Designing a nanobody against the S4 domain protein YaaA

The site on YaaA, an S4 domain-containing protein from Bacillota, poses a problem of mixed chemistry. Its strands expose leucine and isoleucine side chains close to a glutamate and several lysines. A binder has to cover the nonpolar surface while leaving those charges either paired or in water. All structures and effects on binding described here come from computational prediction, not from laboratory measurement.

Target sequence: MIVKIHTQYITLGQFLKLAGLISTGGQARKFIEDNKILVNGAAAQQRGKKIHPGDLVIVNKNEYTVTR

Starting nanobody (VHH): QVQLQESGGGLVQSGGSLRLSCAASRNVSDFLTMGWYRQAPGNQRELVASINSSGFTSYVDSVKGRFTISRDIAENTVYLQMNSLNPEDTAVYYCKGSDFPGDQYELYWGKGTQVTVSS

This is the structural model for those sequences.
């Protein structure tokens, strides 16, 4: 799946909303607590984690590619 | 242990077509995703197209309507059909596979195949 961004980066919280996994930014902390999230193979636990074009985000067993 | 081997690259005139193949050493439907990336000189490797284990396909905007990713499960091969090629498509094209064995995320890359589009 592809998530297109128009900025130099987005946060993990913004990614979750943009990917349709949460409806509001307020849901991000609970979602991150309840789900397995990897960014480029490393665990991601902070909603402020920066995600750049070219990054691979794994949410549980779904792979997302972030692009510009 | 996983091996990916691309083929089908070459020189083609603008407006032409090529089909790339990526032969995998195991069942292509067992990957979390498979896909094609490309890298032009001086640029970073970029996604072109992907196909997940359920057969769902995704494309970057620059290739939508011109390129088609597909797979042949019986032959353990993923294809990239490239139509209406232009010189901006000139790059080394890499096959990529990923999976999640034992909760460990794994990435696999082919060696690449050159595609050159002349004007």
């Amino acid at each position: 799946m592809i998530v297109k961004i128009h900025t130099q980066y987005i946060t993990l919280g913004q990614f979750l909303k943009l990917a349709g996994l949460i409806s509001t930014g307020g849901q991000a902390r609970k979602f991150i607590e309840d789900n397995k999230i990897l960014v480029n193979g490393a665990a991601a636990q902070q909603r402020g984690k920066k995600i750049h074009p070219g990054d691979l985000v794994i949410v549980n067993k779904n792979e997302y590619t972030v692009t510009r | 242990q996983v091996q990916l081997q691309e083929s089908g690259g070459g020189l083609v005139q603008s407006g032409g077509s090529l089909r790339l193949s990526c032969a995998a050493s195991r069942n292509v439907s067992d990957f979390l995703t498979m896909g094609w990336y490309r890298q032009a000189p001086g640029n970073q490797r970029e996604l072109v197209a992907s196909i997940n284990s359920s057969g769902f396909t995704s494309y970057v905007d620059s290739v939508k309507g011109r390129f088609t990713i597909s797979r042949d499960i019986a032959e353990n091969t993923v294809y990239l059909q490239m139509n209406s090629l232009n010189p901006e498509d000139t790059a080394v094209y890499y096959c990529k596979g990923s999976d999640f064995p034992g909760d460990q995320y794994e990435l696999y890359w082919g060696k690449g195949t050159q595609v050159t589009v002349s004007s």

Residues are numbered sequentially along each chain, without an antibody numbering scheme. In the starting model, the binder's CDR3 supplies Lys96, Ser98 and Tyr105 as polar partners for target Glu63, and lays Phe100, Tyr105 and Leu107 over a patch formed by target Leu38, Leu56 and Ile58. In the framework, binder Leu47 rests on target Ile2 and Thr65, and binder Asp61 forms a salt bridge with target Lys4. All edits are to the binder, and each design is built from and compared with the best so far, called the working design.

1. In terms of predicted binding, p.Ser58Leu with p.Tyr105His is a large step backward from the starting design. Ser58 in CDR2 sits against target Ile2, while Tyr105 covers target Leu38 and Ile58 and hydrogen-bonds to Glu63. The variant has no reliable pose, so its contacts are unknown. Leucine may crowd Ile2, and histidine offers the patch a smaller, more polar ring. Neither edit is kept.

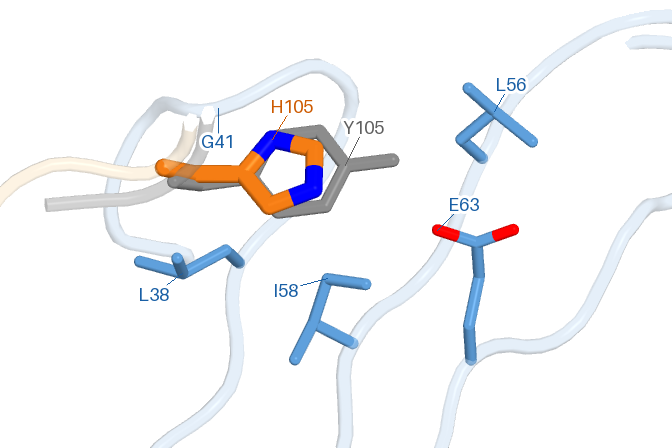
p.Tyr105His laid onto the earlier design's pose near target Leu38, Ile58 and Glu63, with the old side chain gray, the new one orange and target residues blue. These views use one predicted model apiece and draw its polar contacts as dashes; only those that persist from model to model count as bonds in the text.

2. Relative to the working design, p.Leu32Arg with p.Thr33Ile makes the predicted interaction much weaker. In CDR1, Leu32 lies against target Lys61 and Thr33 against target Glu63, and after the edits the binder cannot be placed with confidence. Arginine would bring a positive charge toward a lysine, and isoleucine would add nonpolar bulk beside a carboxylate. Either could be responsible, and both are dropped.

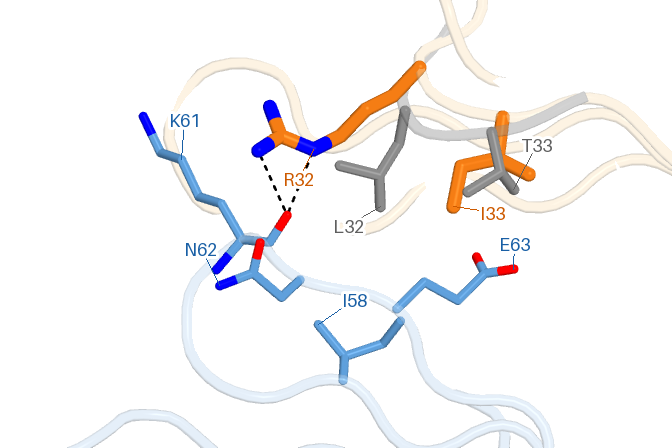
p.Leu32Arg and p.Thr33Ile with target Ile58, Lys61, Asn62 and Glu63.

3. For the variant with p.Leu32Phe and p.Tyr105Ser, the predicted strength of binding shrinks sharply. No dependable pose emerges. Serine is probably too short to replace the tyrosine over target Leu38 and Ile58, and a rigid phenyl ring may fit less well than leucine beside target Lys61. The working design stays as it is.

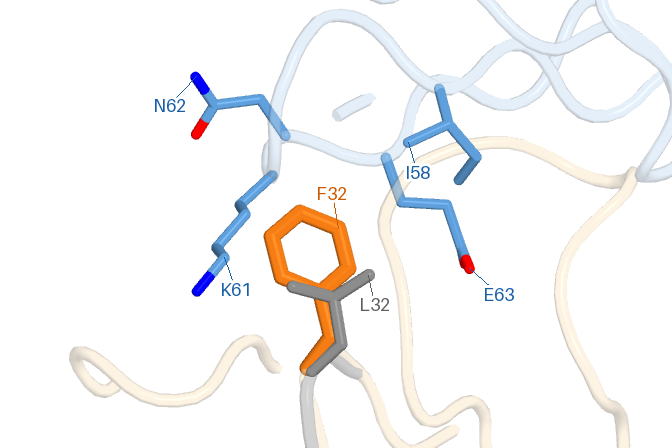
p.Leu32Phe laid onto the earlier design's pose near target Ile58, Lys61 and Glu63.

4. The edit p.Leu107Gln seems not to matter for predicted binding. Leu107 in CDR3 packs against target Leu56, whereas glutamine only grazes it. Binder Tyr105 now reaches Leu56, which may make up for the loss. With no gain, the working design retains leucine.

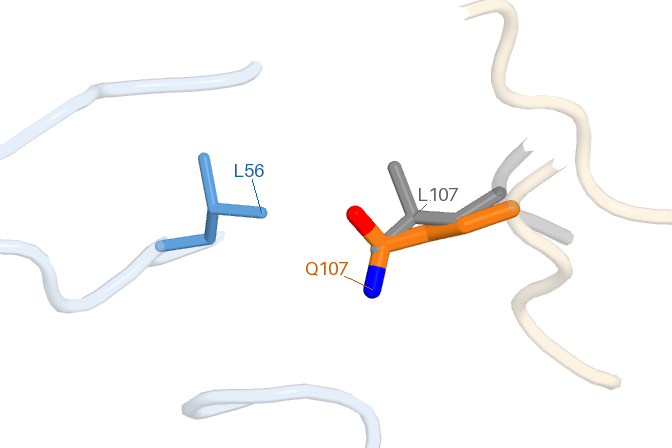
p.Leu107Gln beside target Leu56.

5. With p.Leu32Ile, predicted binding improves over the working design. Both residues rest against target Lys61, whose hydrocarbon stem suits an aliphatic neighbour, so the contacts do not explain the gain. Isoleucine branches closer to the backbone and may fit or steady CDR1 better. The edit is carried forward.

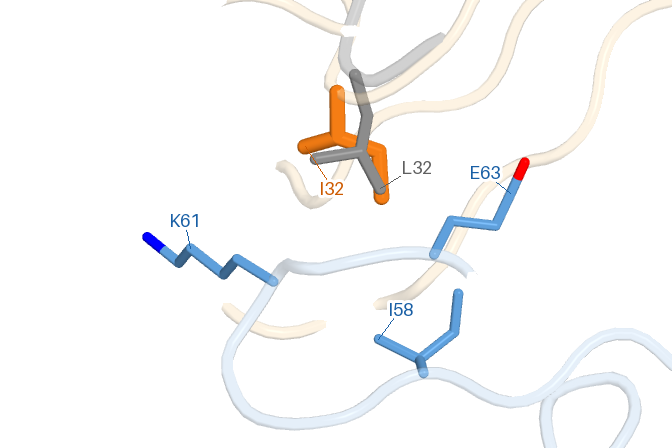
p.Leu32Ile with target Ile58, Lys61 and Glu63.

6. With p.Ser50Ile and p.Ser58Val in place, the binder is predicted to hold the target far more loosely. These CDR2 serines face the target's N terminus, where Ser50 brushes Met1 and Ser58 lies against Met1 and Ile2. Branched nonpolar side chains look like a chemical match, yet the model finds no convincing pose. The space may be too tight for one or both, and neither is kept.

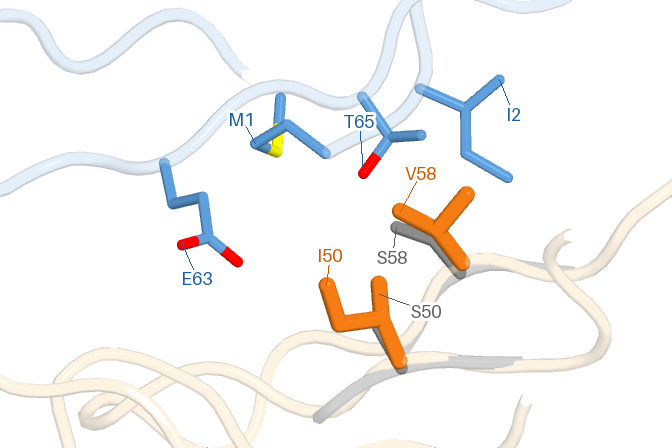
p.Ser58Val and p.Ser50Ile laid onto the earlier design's pose near target Met1, Ile2, Glu63 and Thr65.

7. In terms of predicted binding, p.Tyr105Phe is neither a gain nor a loss. Removing the hydroxyl removes the hydrogen bond to target Glu63, but the ring still covers target Leu38 and Ile58 and also meets Gly41. This suggests that nonpolar packing is the main job of position 105, perhaps because Glu63 has other partners in the binder. Tyrosine stays.

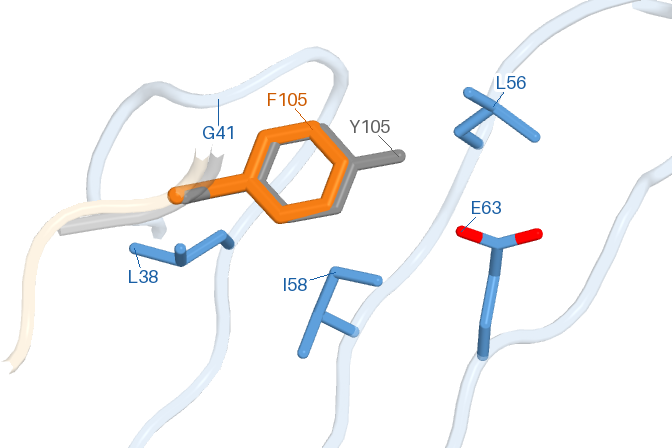
p.Tyr105Phe among target Leu38, Gly41, Leu56, Ile58 and Glu63.

8. Together, p.Phe100Leu and p.Tyr105Ile make the predicted interaction neither stronger nor weaker. Phe100 spans target Lys36, Leu38 and Lys61, while leucine reaches only Lys61. Ile105 gives up target Leu38 and the hydrogen bond to Glu63, but packs against Leu56 and Ile58. The patch therefore appears to accept aliphatic side chains as well as rings. The edits are not adopted.

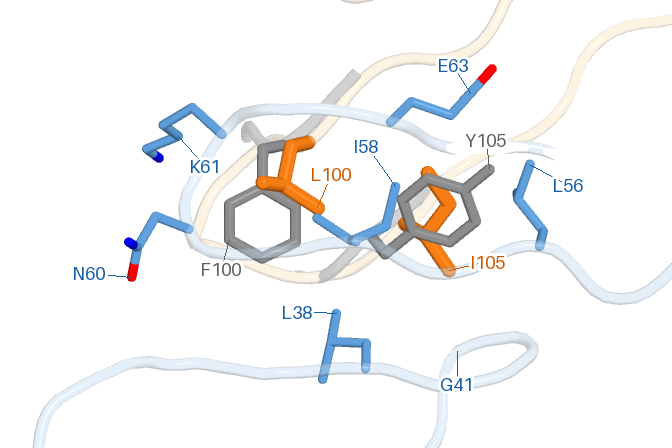
p.Tyr105Ile and p.Phe100Leu near target Leu38, Leu56, Ile58, Lys61 and Glu63.

9. For the variant with p.Thr33Ala and p.Ser58Gly, the predicted strength of binding grows. Alanine still packs against target Glu63, while glycine gives up the serine's packing on target Met1 and only skims Ile2. Both edits remove atoms, so relief of crowding is a plausible reason, though neither can take the credit alone. Both enter the working design.

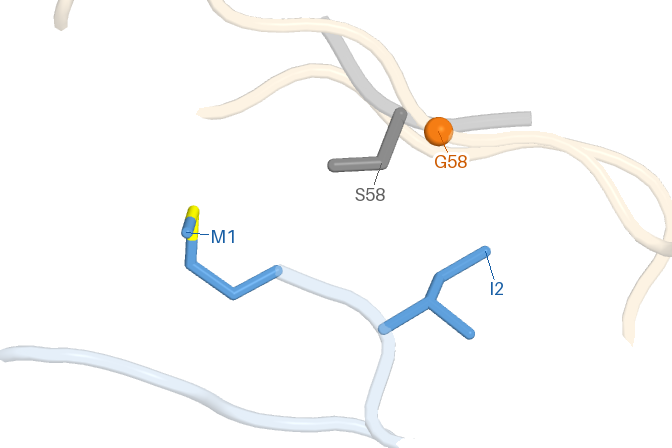
p.Ser58Gly beside target Met1 and Ile2.

10. The pairing of p.Gly58His and p.Tyr105Arg seems to hurt predicted binding badly. In the working design, Gly58 lightly touches target Ile2, and Tyr105 lies on target Gly41 and Ile58 while hydrogen-bonding to Glu63. The variant yields no trustworthy pose. Arginine could in principle pair with Glu63, but would put a charge over the nonpolar patch, and histidine may be too large beside Ile2. Both are discarded.

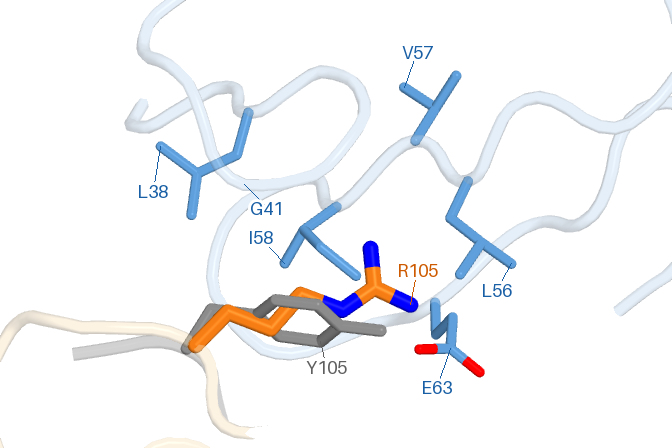
p.Tyr105Arg laid onto the earlier design's pose near target Leu38, Gly41, Leu56, Ile58 and Glu63.

11. With p.Ser50Glu and p.Asn52Tyr, predicted binding deteriorates steeply. The original CDR2 residues make only glancing contact with the target's N terminus. Tyr52 packs against target Met1 and hydrogen-bonds to its backbone, and Glu50 hydrogen-bonds to target Thr65. However, Glu50 also sits close to target Glu63, and binder Ala33 loses its contact with that residue. Repulsion between the carboxylates probably outweighs the new bonds, although the edits are not tested separately. Neither is kept.

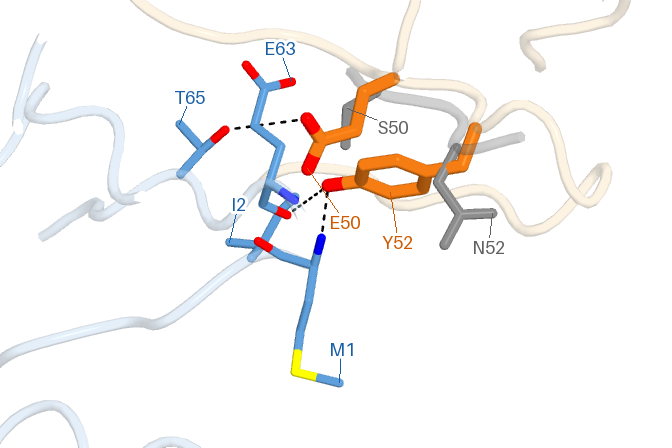
p.Ser50Glu and p.Asn52Tyr with target Met1, Ile2, Glu63 and Thr65.

12. With p.Gly58Leu, the binder is expected to bind the target much more loosely. The light touch of glycine on target Ile2 gives way to a complex that cannot be modelled with confidence. Because this edit comes alone, it shows that leucine at 58 is enough to upset the prediction. Lack of room is the likely cause, and could also contribute to the losses in designs 1, 6 and 10. Glycine stays.

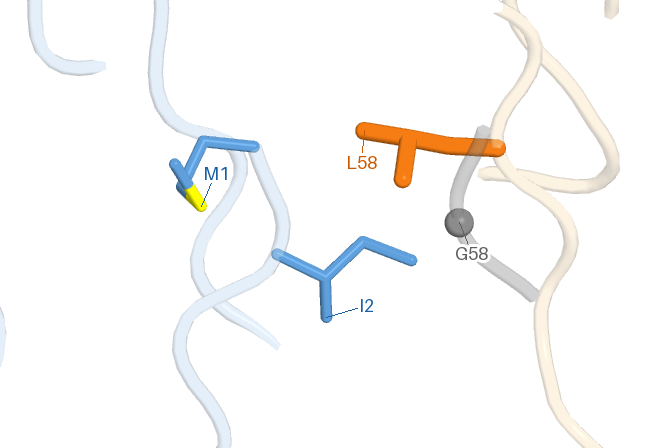
p.Gly58Leu beside target Met1 and Ile2.

13. For predicted binding, p.Asp103Ser with p.Leu107Phe is a major step backward. In CDR3, Asp103 has a backbone hydrogen bond with target Lys36, and Leu107 lies against target Leu56. The variant has no well-defined pose. Serine could keep a backbone bond but removes a negative charge near the lysine, and phenylalanine may be too bulky beside Leu56. The cause is unresolved, and both edits are dropped.

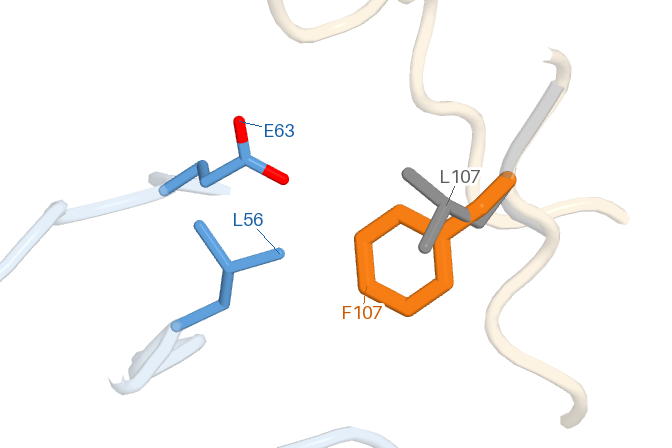
p.Leu107Phe laid onto the earlier design's pose near target Leu56 and Glu63.

14. Relative to the working design, p.Thr57Pro with p.Leu107Val makes the predicted interaction weaker. Position 57 in CDR2 has no persistent target contact before or after, and the shorter valine no longer reaches target Leu56. That loss may matter, but glutamine at 107 is tolerated with little contact, so a proline-induced change in the CDR2 backbone is also plausible. Neither edit is retained.

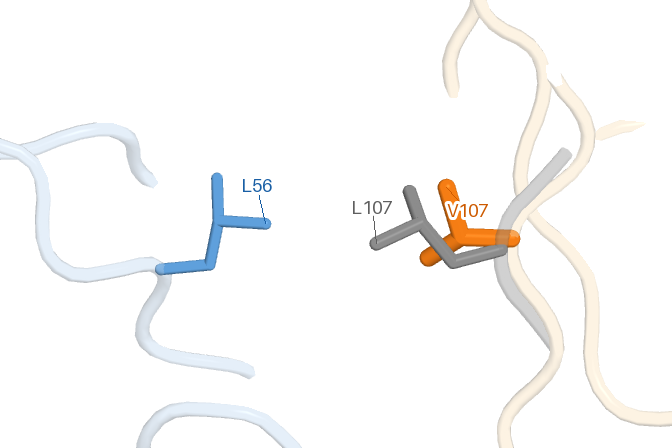
p.Leu107Val near target Leu56.

15. For the variant with p.Ala33Ile and p.Tyr59Arg, the predicted strength of binding falls a long way. Ala33 sits against target Glu63 and Tyr59 in CDR2 brushes target Ile2, while the variant gives no credible pose. As in design 2, isoleucine at 33 accompanies a large loss, which suggests crowding at Glu63, but it again comes with a second edit. The working design is unchanged.

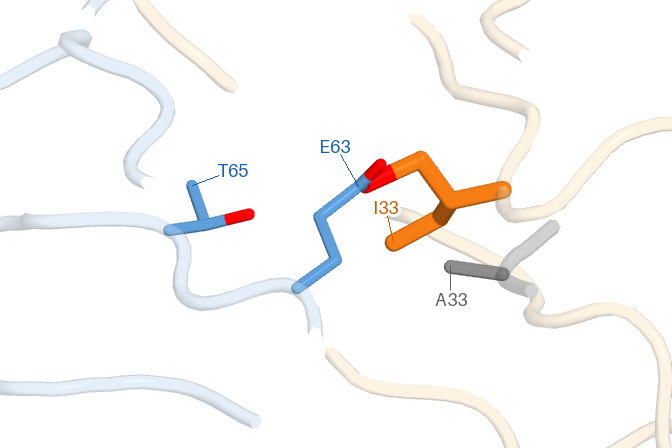
p.Ala33Ile near target Glu63 and Thr65.

16. The combination of p.Pro101Asp and p.Glu106Arg seems to help predicted binding. Neither CDR3 position makes a lasting contact with the target, before or after. The visible change is at binder Phe100, which leaves target Lys36 and gains Ile58. Replacing a proline and reversing a charge may reshape the loop so that the ring sits further onto the nonpolar patch. Both edits are carried forward, with their separate effects unknown.

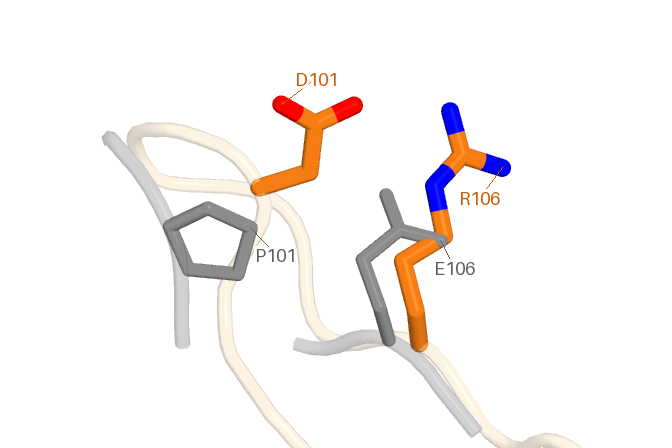
p.Pro101Asp and p.Glu106Arg, with no target residue close enough to be drawn.

17. With p.Ala33Thr and p.Gly58Asp, predicted binding deteriorates versus the working design. Thr33 adds a hydrogen bond to target Glu63, and Asp58 packs against target Ile2 and hydrogen-bonds to its backbone. Binder Asp103 gains a backbone hydrogen bond with target Lys36, while binder Tyr105 loses target Gly41. The added bonds may not repay the cost of restoring bulk at both positions and stripping water from a carboxylate beside Ile2. The edits are not kept.

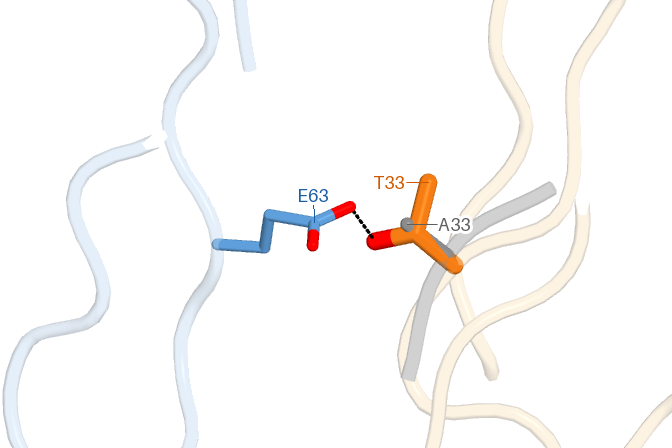
p.Ala33Thr beside target Glu63.

The best design overall is design 16, which carries p.Leu32Ile, p.Thr33Ala, p.Ser58Gly, p.Pro101Asp and p.Glu106Arg. It is predicted to bind far better than the starting nanobody, and its interface is modelled with confidence.

Final sequence: QVQLQESGGGLVQSGGSLRLSCAASRNVSDFIAMGWYRQAPGNQRELVASINSSGFTGYVDSVKGRFTISRDIAENTVYLQMNSLNPEDTAVYYCKGSDFDGDQYRLYWGKGTQVTVSS

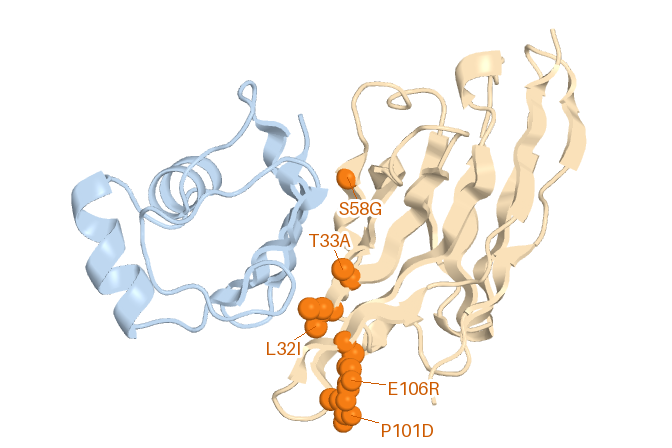
The whole final complex, with the target pale blue, the binder pale orange and the side chains that differ from the start as orange spheres.

The predictions favor a binder that meets target Glu63 with a positive charge and hydrogen-bond donors, here Lys96, Ser98 and Tyr105, and pairs target Lys4 with an acid, here Asp61. They favor nonpolar cover for target Leu38, Ile58 and Leu56, supplied by binder Phe100, Tyr105 and Leu107. Position 105 can do without its hydroxyl, and position 107 tolerates glutamine. Binder Leu47 covers target Ile2, Thr65 and Thr67, and binder Phe56 rests on target Met1, though neither is varied here, nor are Asp61, Lys96 and Ser98.

Around these contacts, the predictions favor isoleucine at binder position 32, alanine at 33 together with glycine at 58, and the Asp101 and Arg106 pair in CDR3. The clearest thing to avoid is bulk at 58, even when it is nonpolar like the target surface it faces. Paired edits also argue, less firmly, against isoleucine at 33, an acid at 50 near target Glu63, and a small polar or charged residue at 105. On this target, extra hydrogen bonds do not by themselves improve predicted binding.